Interviewer: A phenylalanine sits in a loop on this target, an oily ring among prolines, leucines and charged residues. The target is a universal stress protein, from a widespread family linked to stress survival, and the binder is a nanobody. Residues are counted straight along each chain, not by an antibody scheme.
Target sequence: MARSILVAHDDSSHAQAALEYALETFPDARIVLFHAIDPFAVTADESELPPLTESWLEEQRADAAELFEEAREAVVDEDVTIETDTAVGSPPQTILGYVEDSEIDQIVLGGRGRSAGPSSEFRLGSTAELVVRRANVPVIVVR
Starting nanobody sequence: QVQLQESGGGLVQAGGSLRLSCAASGNTYSYNIMGWYRQAPGKEREFVAAINDGGRTYYADSVKGRFTISRDNAKNTVYLQMNSLKPEDTAVYYCASELGAYWGQGTQVTVSS

Predicted complex (target, then binder):
């Protein structure tokens, strides 16, 4: 049976690297490119939170669709099939919940790069750290 | 799977109060955002309130100052305290996980004038 792999995408270069790694390493796998819609994400000095209406959620899903289209266009192999999906909530919790509810065998996600500074020490981002600690399936962190 | 069970609805006079409860079952990591929506007859379902796993809350303008959402993570339960109820609050109230990925069956709230 073909393996099903969730690739977490947060609109960063690390996320695109995770997608490319999964496609190269598991060419026969079912790939689900996944994005979390977090209505509680802190933004700059915005004075109002979104209304959290169904129409607002529809706009967020449309924005995610544009993100996914850009990710697909960056992958040059026109024969690859990439499924896409979203869930509402913080990234680590939505990733873990999606895996619980779906037939996902493995998670691939980007690790954050170094925080900056002179140290050579590498730290995982908060999403990767929580997913690694909590997931019930194998997790690959692409650095 | 996530299962959601609402309770606490009923008939109340204008100016009164009700407290709705939503008991959730399943993996607690799946409940990072819980909320309440409502649907009056002939209207679209509308957002009422939400709370994240850290306790941050958000309310629709129509209920701010009157409704309070809270959660008890030990019981996997979310509450909606509804004060100063008005006839226009009459609706079926739905508990939602992930702002609508999972819904309860709904509980009727009727506010008489």
């Amino acid at each position: 049976m073909a393996r099903s792999i969730l690739v977490a995408h947060d609109d960063s270069s690390h996320a695109q690297a995770a997608l490319e790694y999964a496609l190269e390493t598991f060419p026969d796998a079912r790939i689900v490119l996944f994005h979390a819609i977090d209505p509680f994400a802190v933004t700059a000095d915005e004075s109002e939170l979104p209304p959290l209406t169904e129409s607002w959620l529809e706009e967020q899903r449309a924005d995610a669709a544009e993100l996914f289209e850009e990710a697909r266009e960056a992958v040059v192999d026109e024969d690859v099939t990439i499924e896409t999906d979203t869930a509402v909530g913080s990234p680590p919790q939505t990733i873990l919940g999606y895996v619980e509810d779906s037939e996902i065998d493995q998670i691939v996600l980007g690790g954050r790069g170094r925080s900056a500074g002179p140290s050579s020490e590498f730290r995982l981002g908060s999403t990767a750290e929580l997913v690694v600690r909590r997931a019930n399936v194998p997790v690959i962190v692409v650095r | 799977q996530v299962q959601l069970q609402e309770s606490g609805g009923g008939l109340v006079q204008a100016g009164g109060s009700l407290r709705l409860s939503c008991a959730a079952s399943g993996n607690t990591y799946s409940y990072n955002i819980m909320g309440w929506y409502r649907q009056a007859p002939g209207k679209e379902r509308e957002f009422v309130a939400a709370i994240n796993d850290g306790g941050r809350t958000y309310y629709a303008d129509s209920v701010k100052g009157r409704f309070t959402i809270s959660r008890d993570n030990a019981k996997n339960t979310v509450y909606l305290q509804m004060n100063s109820l008005k006839p226009e609050d009459t609706a079926v109230y739905y508990c939602a996980s992930e702002l609508g990925a999972y819904w309860g069956q709904g509980t009727q709230v009727t506010v008489s004038s």

Designer: That ring is the target's F40. Nearby lie nonpolar L49, L52, W56 and L57, acidic D85 and D101, and basic R61. Every structure and outcome we discuss is computed; nothing has been measured at the bench.

Interviewer: The first design carries R56K and Y58V in CDR2 and Y102P in CDR3. How does it fare?

Designer: It is predicted to bind worse than the parent sequence, which stays in place. Neither version is placed reliably on the target, so no contacts explain the result. Proline does remove an aromatic ring and stiffen the loop, which may hurt, but three substitutions arrive together and none can be blamed alone.

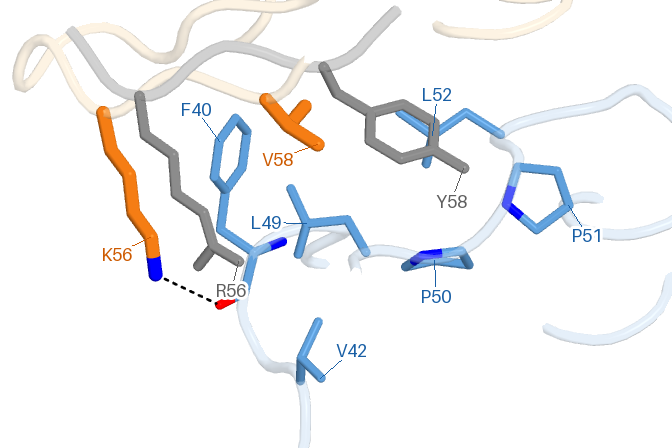
R56K and Y58V near target residues F40, V42 and L49 to L52, with the old side chain gray, the new one orange and the target's residues blue. Each close-up shows one of several predicted models, with close polar atoms joined by dashes; the text goes by what most predictions agree on, which may be fewer bonds.

Interviewer: Next, S30R and N32Y, both in CDR1. What changes?

Designer: Essentially nothing: the calculation rates the design level with the parent sequence, which is kept. The parent still has no dependable placement, but here R30 forms a salt bridge with the target's D85 and a side-chain hydrogen bond to the backbone of T86, while Y32 rests against G89 and Q93. The charge pairing is sensible, yet plausible contacts don't guarantee a predicted gain.

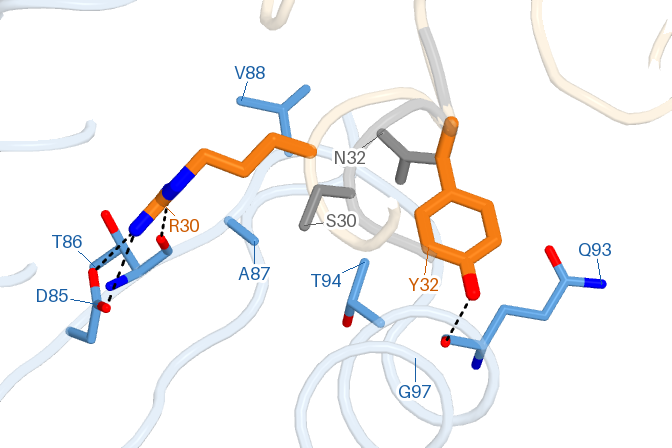
S30R and N32Y near target residues D85, T86, Q93 and G97, with the old binder laid onto the new pose.

Interviewer: What about Y29E in CDR1 with A50W in CDR2?

Designer: This pair is disfavored by the calculation, and the parent sequence stands. No reliable pose exists before or after, so the contacts are silent. One possible reason is that glutamate brings negative charge to a surface that already has several acids. The much bulkier tryptophan could matter too, and the pair doesn't separate them.

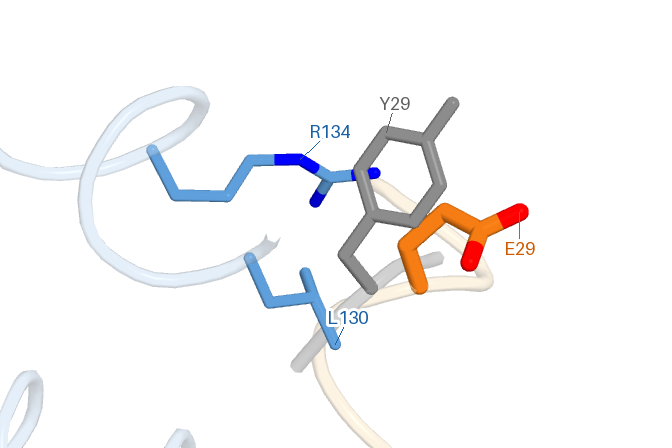
Y29E with target residues L130 and R134, the old binder laid onto the new pose.

Interviewer: Then N27D and I33P in CDR1, plus T57I in CDR2?

Designer: The design comes out behind in the prediction, so nothing is carried forward. Again, neither version settles into a trustworthy pose. Proline at 33 may restrict the loop's backbone, but that is only a guess with three substitutions made at once.

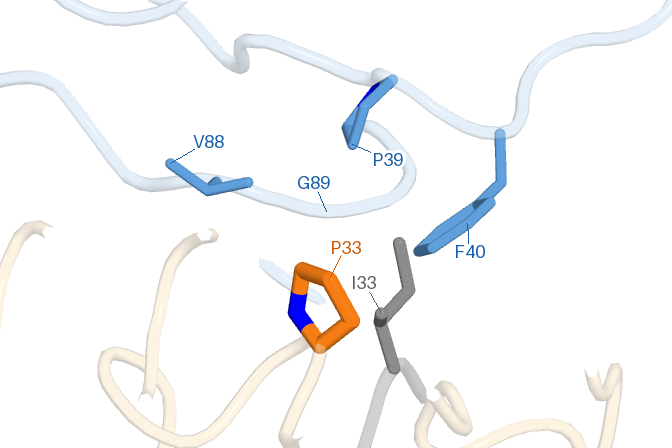
I33P near target residues P39, F40, V88 and G89.

Interviewer: Position 33 changes again, now as I33V, joined by Y58G in CDR2.

Designer: The modelled interface improves greatly, and this becomes the parent sequence. Where the old parent had no dependable pose, V33 now lies against the target's P39, F40 and V88, and G58 just reaches F40 and L49. Both substitutions trim bulk, which may let the nanobody sit closer to this nonpolar patch. How much each contributes is unknown.

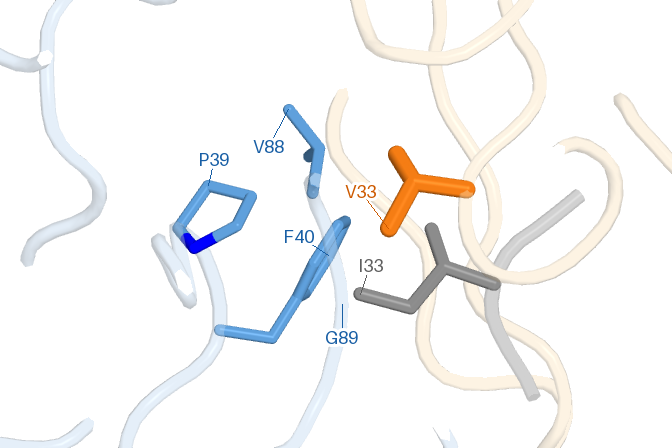
I33V near target residues P39, F40, V88 and G89.

Interviewer: On that background, N32Y is made alone. Does it matter now?

Designer: Yes, it is predicted to bind better, and Y32 is carried forward. N32 had only light contact with V88, G89, Q93 and T94. Y32 makes side-chain hydrogen bonds to the backbone of Q93 and G97 and rests against Q93, T94 and G97. A likely reason is that tyrosine offers a broad ring as well as a polar hydroxyl.

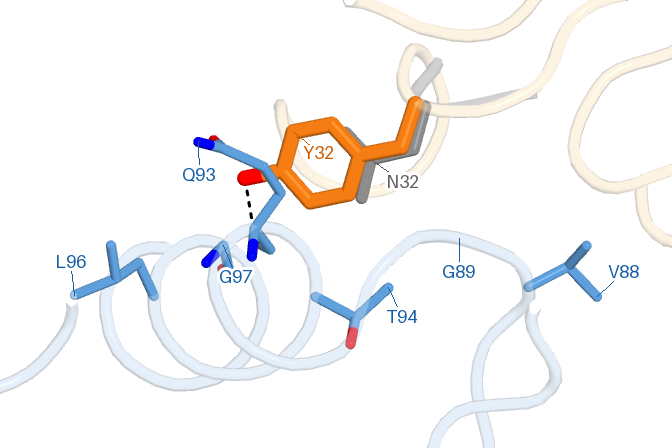
N32Y near target residues G89, Q93, T94 and G97.

Interviewer: The next design combines Y32N with L99F, the latter in CDR3.

Designer: The predicted effect is strongly negative, and the parent sequence remains. Y32 loses the contacts just described, and L99 had been resting against P39 and V88. The variant has no reliable pose. Asparagine's smaller side chain probably accounts for part of the loss, since N32Y helped by itself, but the share due to phenylalanine is unresolved.

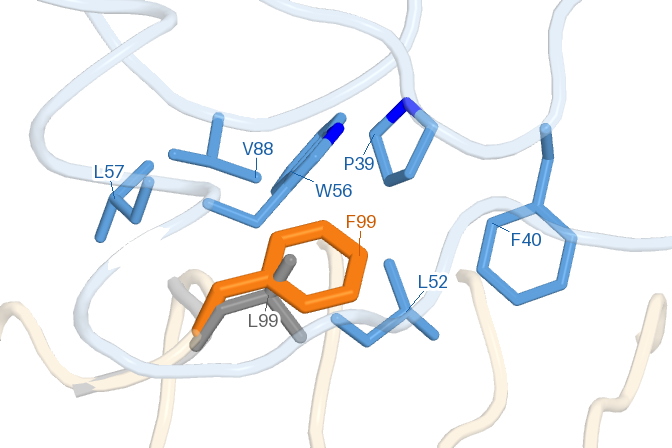
L99F near target residues P39, F40, W56, L57 and V88, with the variant laid onto the earlier design's pose.

Interviewer: Now three together: S30R in CDR1, D53I in CDR2 and A101S in CDR3.

Designer: This design comes out ahead in the prediction and becomes the parent sequence. R30 gains a light contact with E100, I53 keeps D53's contact with Q93, and S101 adds a hydrogen bond to R61, which A101 only grazed. Nearby, T28 gains E100 and D101 and Y31 gains L96, while N27 loses D101. Serine's hydroxyl can make a bond that alanine cannot, a plausible contribution, but the trio shares the credit.

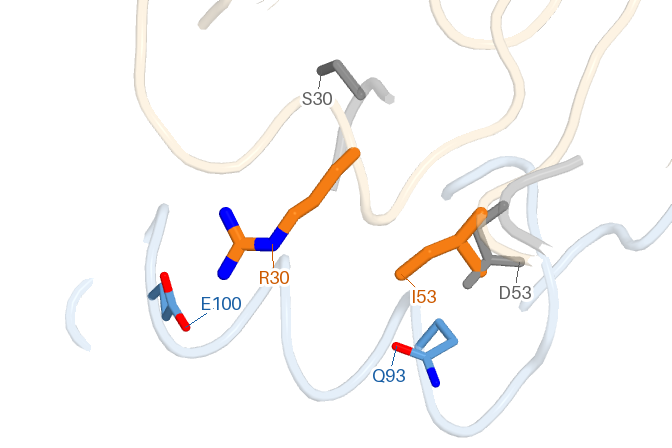
D53I and S30R near target residues Q93 and E100.

Interviewer: What does G100D do in CDR3?

Designer: It is predicted to bind worse, so G100 stays. The parent's glycine has no steady contact. D100 touches L57 and forms a salt bridge with R61, but also sits close to the target's E58. That like-charge repulsion may offset the attraction. Elsewhere, T28 loses E100 and D101, though Y29, Y32 and L99 each pick up a contact.

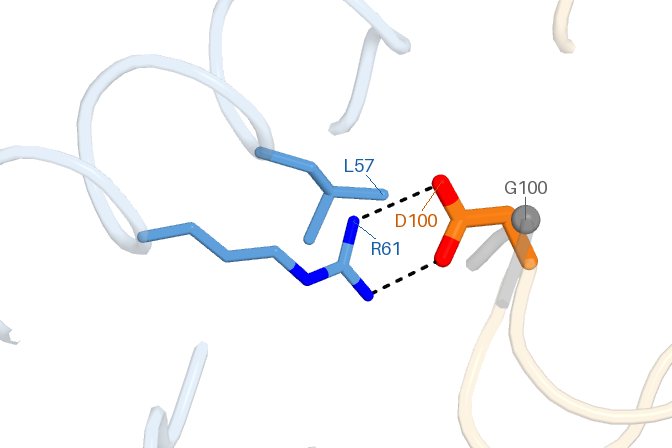
G100D near target residues L57 and R61.

Interviewer: And M34L, at the end of CDR1?

Designer: The modelled interface improves, and L34 joins the parent sequence. Neither side chain steadily touches the target, so any benefit must be indirect, perhaps through a different shape supporting the loop. Y29 gains A87, G97 and Y98, while T28 again loses E100 and D101. Those contacts don't fully explain the gain, but they show that losing T28's contacts need not sink a design.

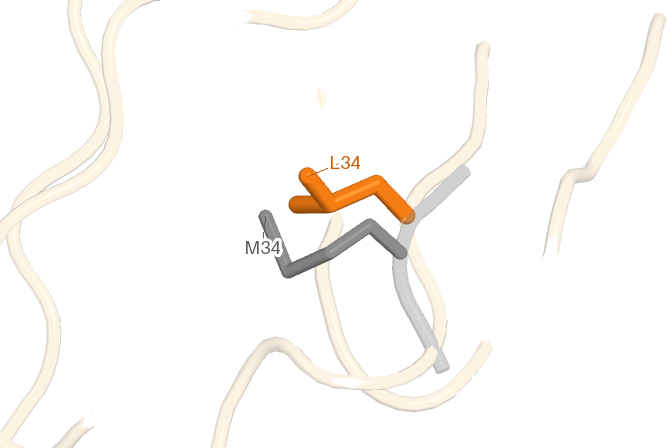
M34L, with no target residue close enough to be drawn.

Interviewer: Two neighbors in CDR2 change next: I51V and N52S.

Designer: The calculation disfavors this pair heavily, and the parent sequence is kept. I51 had grazed F40; V51 has no steady contact, plausibly because it is shorter. S52 still rests against F40, as N52 did. Further away, Y32 loses its hydrogen bond to the backbone of Q93 and its contact with T94, and Y29 loses A87. Which substitution does more harm is not isolated.

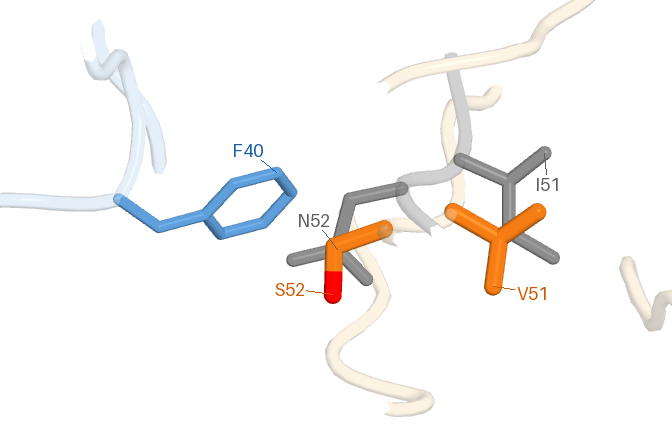
N52S and I51V near target residue F40.

Interviewer: T28R in CDR1 and S101Q in CDR3 come as a pair. R28 would face an acidic area, wouldn't it?

Designer: It would, yet the design is predicted to bind far worse, and the parent sequence holds. R28 loses even T28's faint contact with D101, and Q101 only brushes R61 where S101 had a hydrogen bond. The whole pose shifts, with Y29 losing A87, Y98 and D101. Both new side chains are larger, so crowding is a reasonable suspicion, though not a proven one.

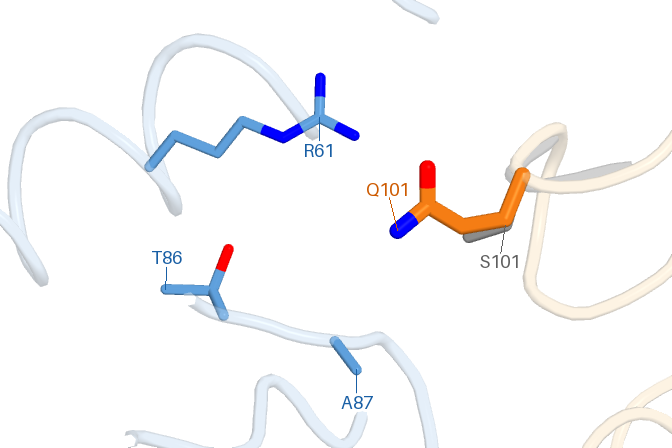
S101Q near target residues R61, T86 and A87, with the old binder laid onto the new pose.

Interviewer: How about I51T and N52R in CDR2 with E98Y in CDR3?

Designer: The modelled interface deteriorates sharply, so none of the three is adopted. In the parent, I51 lightly meets F40, N52 rests on F40, and E98 contacts V88 and forms a side-chain hydrogen bond to its backbone. The variant has no dependable pose. Replacing E98 removes a negative charge near R61, one possible cost among three.

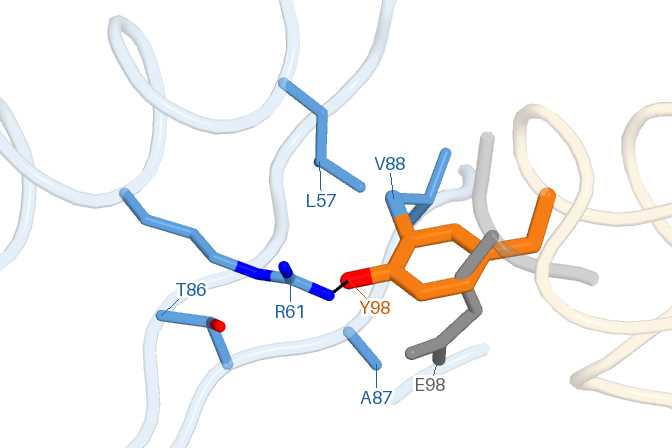
E98Y near target residues L57, R61, A87 and V88.

Interviewer: Position 32 returns as Y32L, alongside I51M.

Designer: The pair is favored by the calculation, and both substitutions enter the parent sequence. L32 gives up the hydrogen bond to the backbone of Q93 but lies against G89, Q93 and T94. M51 keeps only a light contact with F40. Y37 loses E54 and F47 loses T53, so the contact changes don't clearly explain the gain. Leucine's nonpolar side chain may suit the spot without needing a polar partner, but M51 could be responsible instead.

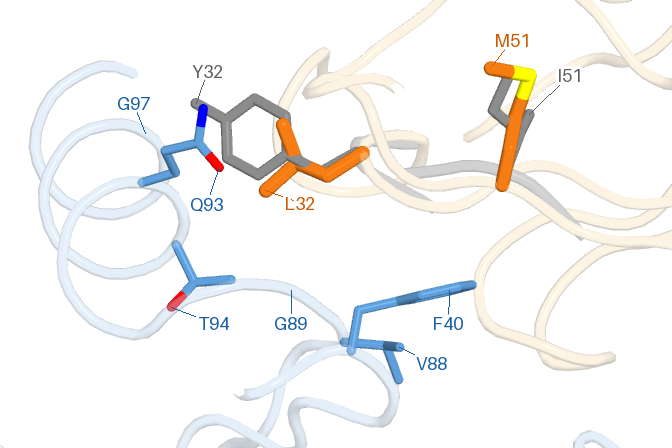
Y32L and I51M near target residues F40, G89, Q93 and T94.

Interviewer: What if R56P is made by itself in CDR2?

Designer: It comes out behind in the prediction, and R56 is retained. R56 contacts F40 and L49 and forms a side-chain hydrogen bond to the backbone of F40. P56 keeps only the contact with F40, probably because its side chain is short and cannot form that bond. N52 gains a hydrogen bond to Q93, while N27 loses one to D101.

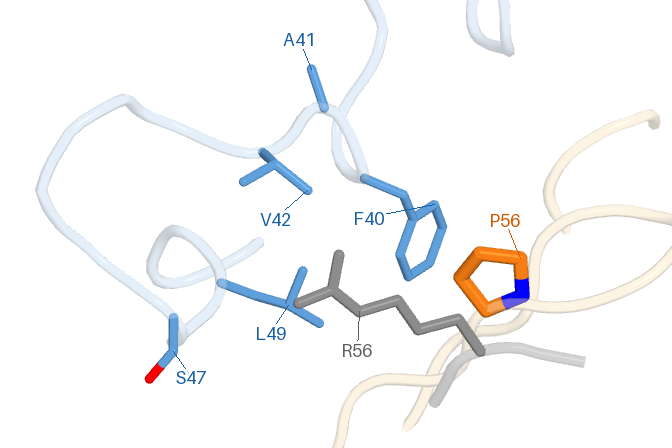
R56P near target residues F40, A41, V42, S47 and L49.

Interviewer: Then R56N in CDR2, with L99I and G100P in CDR3?

Designer: The predicted effect is negative, and large; the parent sequence is unchanged. N56 only grazes F40. I99 loses all of L99's contacts with P39, L52, W56 and L57, P100 loses G100's slight touch on L57, and S101 loses its hydrogen bond to R61. Asparagine is shorter than arginine, which fits the weaker contact at 56, but the three effects cannot be separated.

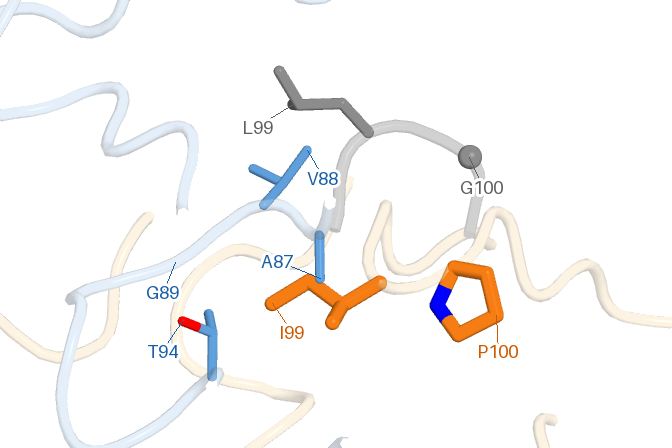
L99I and G100P near target residues A87, V88, G89 and T94, with the old binder laid onto the new pose.

Interviewer: V33L is a single substitution in CDR1. Does more nonpolar surface help?

Designer: Not here: it is predicted to bind worse, and V33 stays. L33 keeps F40 and V88 and even adds P39, but L99 loses P39. The larger side chain may be crowding its neighbor. N27 also loses its hydrogen bond to D101, while T28 gains one.

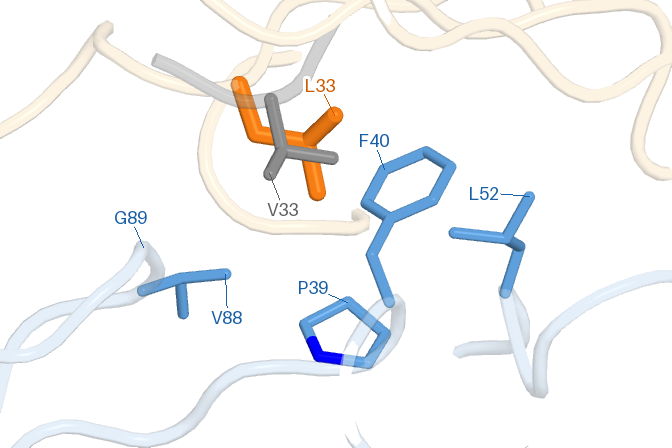
V33L near target residues P39, F40, L52 and V88.

Interviewer: And A50E with R56P, both in CDR2?

Designer: This one is disfavored by a wide margin, leaving the parent sequence as it was. A50 lightly touches F40 and L52, R56 makes the contacts already described, and the variant has no reliable pose. R56P alone was also unfavorable, but less so, which suggests that A50E adds a cost. A charged side chain facing nonpolar F40 and L52 is a plausible reason.

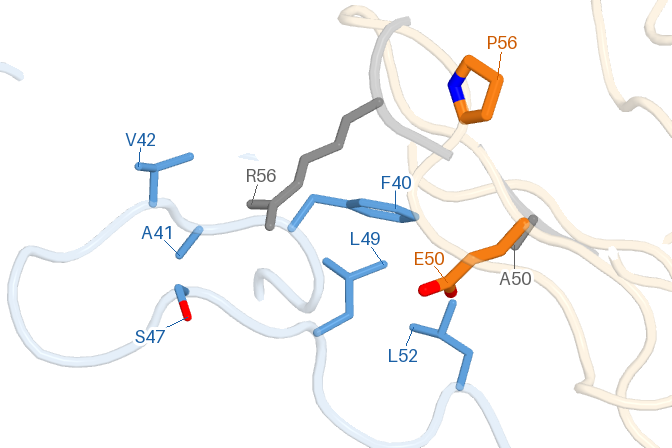
R56P and A50E near target residues F40, L49 and L52, with the variant laid onto the earlier design's pose.

Interviewer: So which design ends up best?

Designer: The one carrying S30R, N32L, I33V, M34L, I51M, D53I, Y58G and A101S. It is predicted to bind far better than the starting nanobody, with a confidently modelled interface.
Final nanobody sequence: QVQLQESGGGLVQAGGSLRLSCAASGNTYRYLVLGWYRQAPGKEREFVAAMNIGGRTGYADSVKGRFTISRDNAKNTVYLQMNSLKPEDTAVYYCASELGSYWGQGTQVTVSS

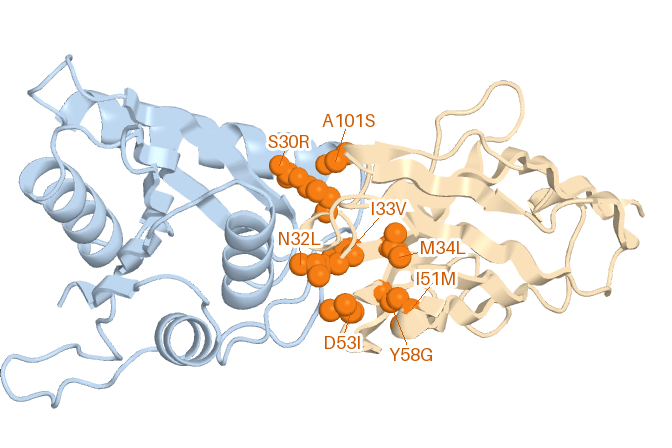
The whole final complex, target pale blue and binder pale orange, with the side chains that differ from the start as orange spheres.

Interviewer: What does this target want from a binder?

Designer: The predictions favor a compact nonpolar center with polar contacts around it. V33 meets F40 and V88; leucine there is worse on its own. L99 reaches P39, L52, W56 and L57, and both phenylalanine and isoleucine appear only in much worse combinations. At 32, tyrosine beats asparagine by itself, and leucine arrives in a better pair with M51.

Around that center, R56 holds the F40 loop, and proline is worse there even alone. R30 pairs with D85, E98 and S101 both engage R61, and Y29 and N27 reach D101. Support for R30 and S101 comes from a shared gain, and E98 was replaced only within a losing trio.

As for what to avoid, aspartate at 100 is unfavorable by itself, despite its salt bridge. Bulk or charge at 50 appears only in losing pairs, so a small residue looks safer. L34 is a reminder that a residue without steady target contact can still matter. A new contact is a reason to test a substitution, not proof that it helps.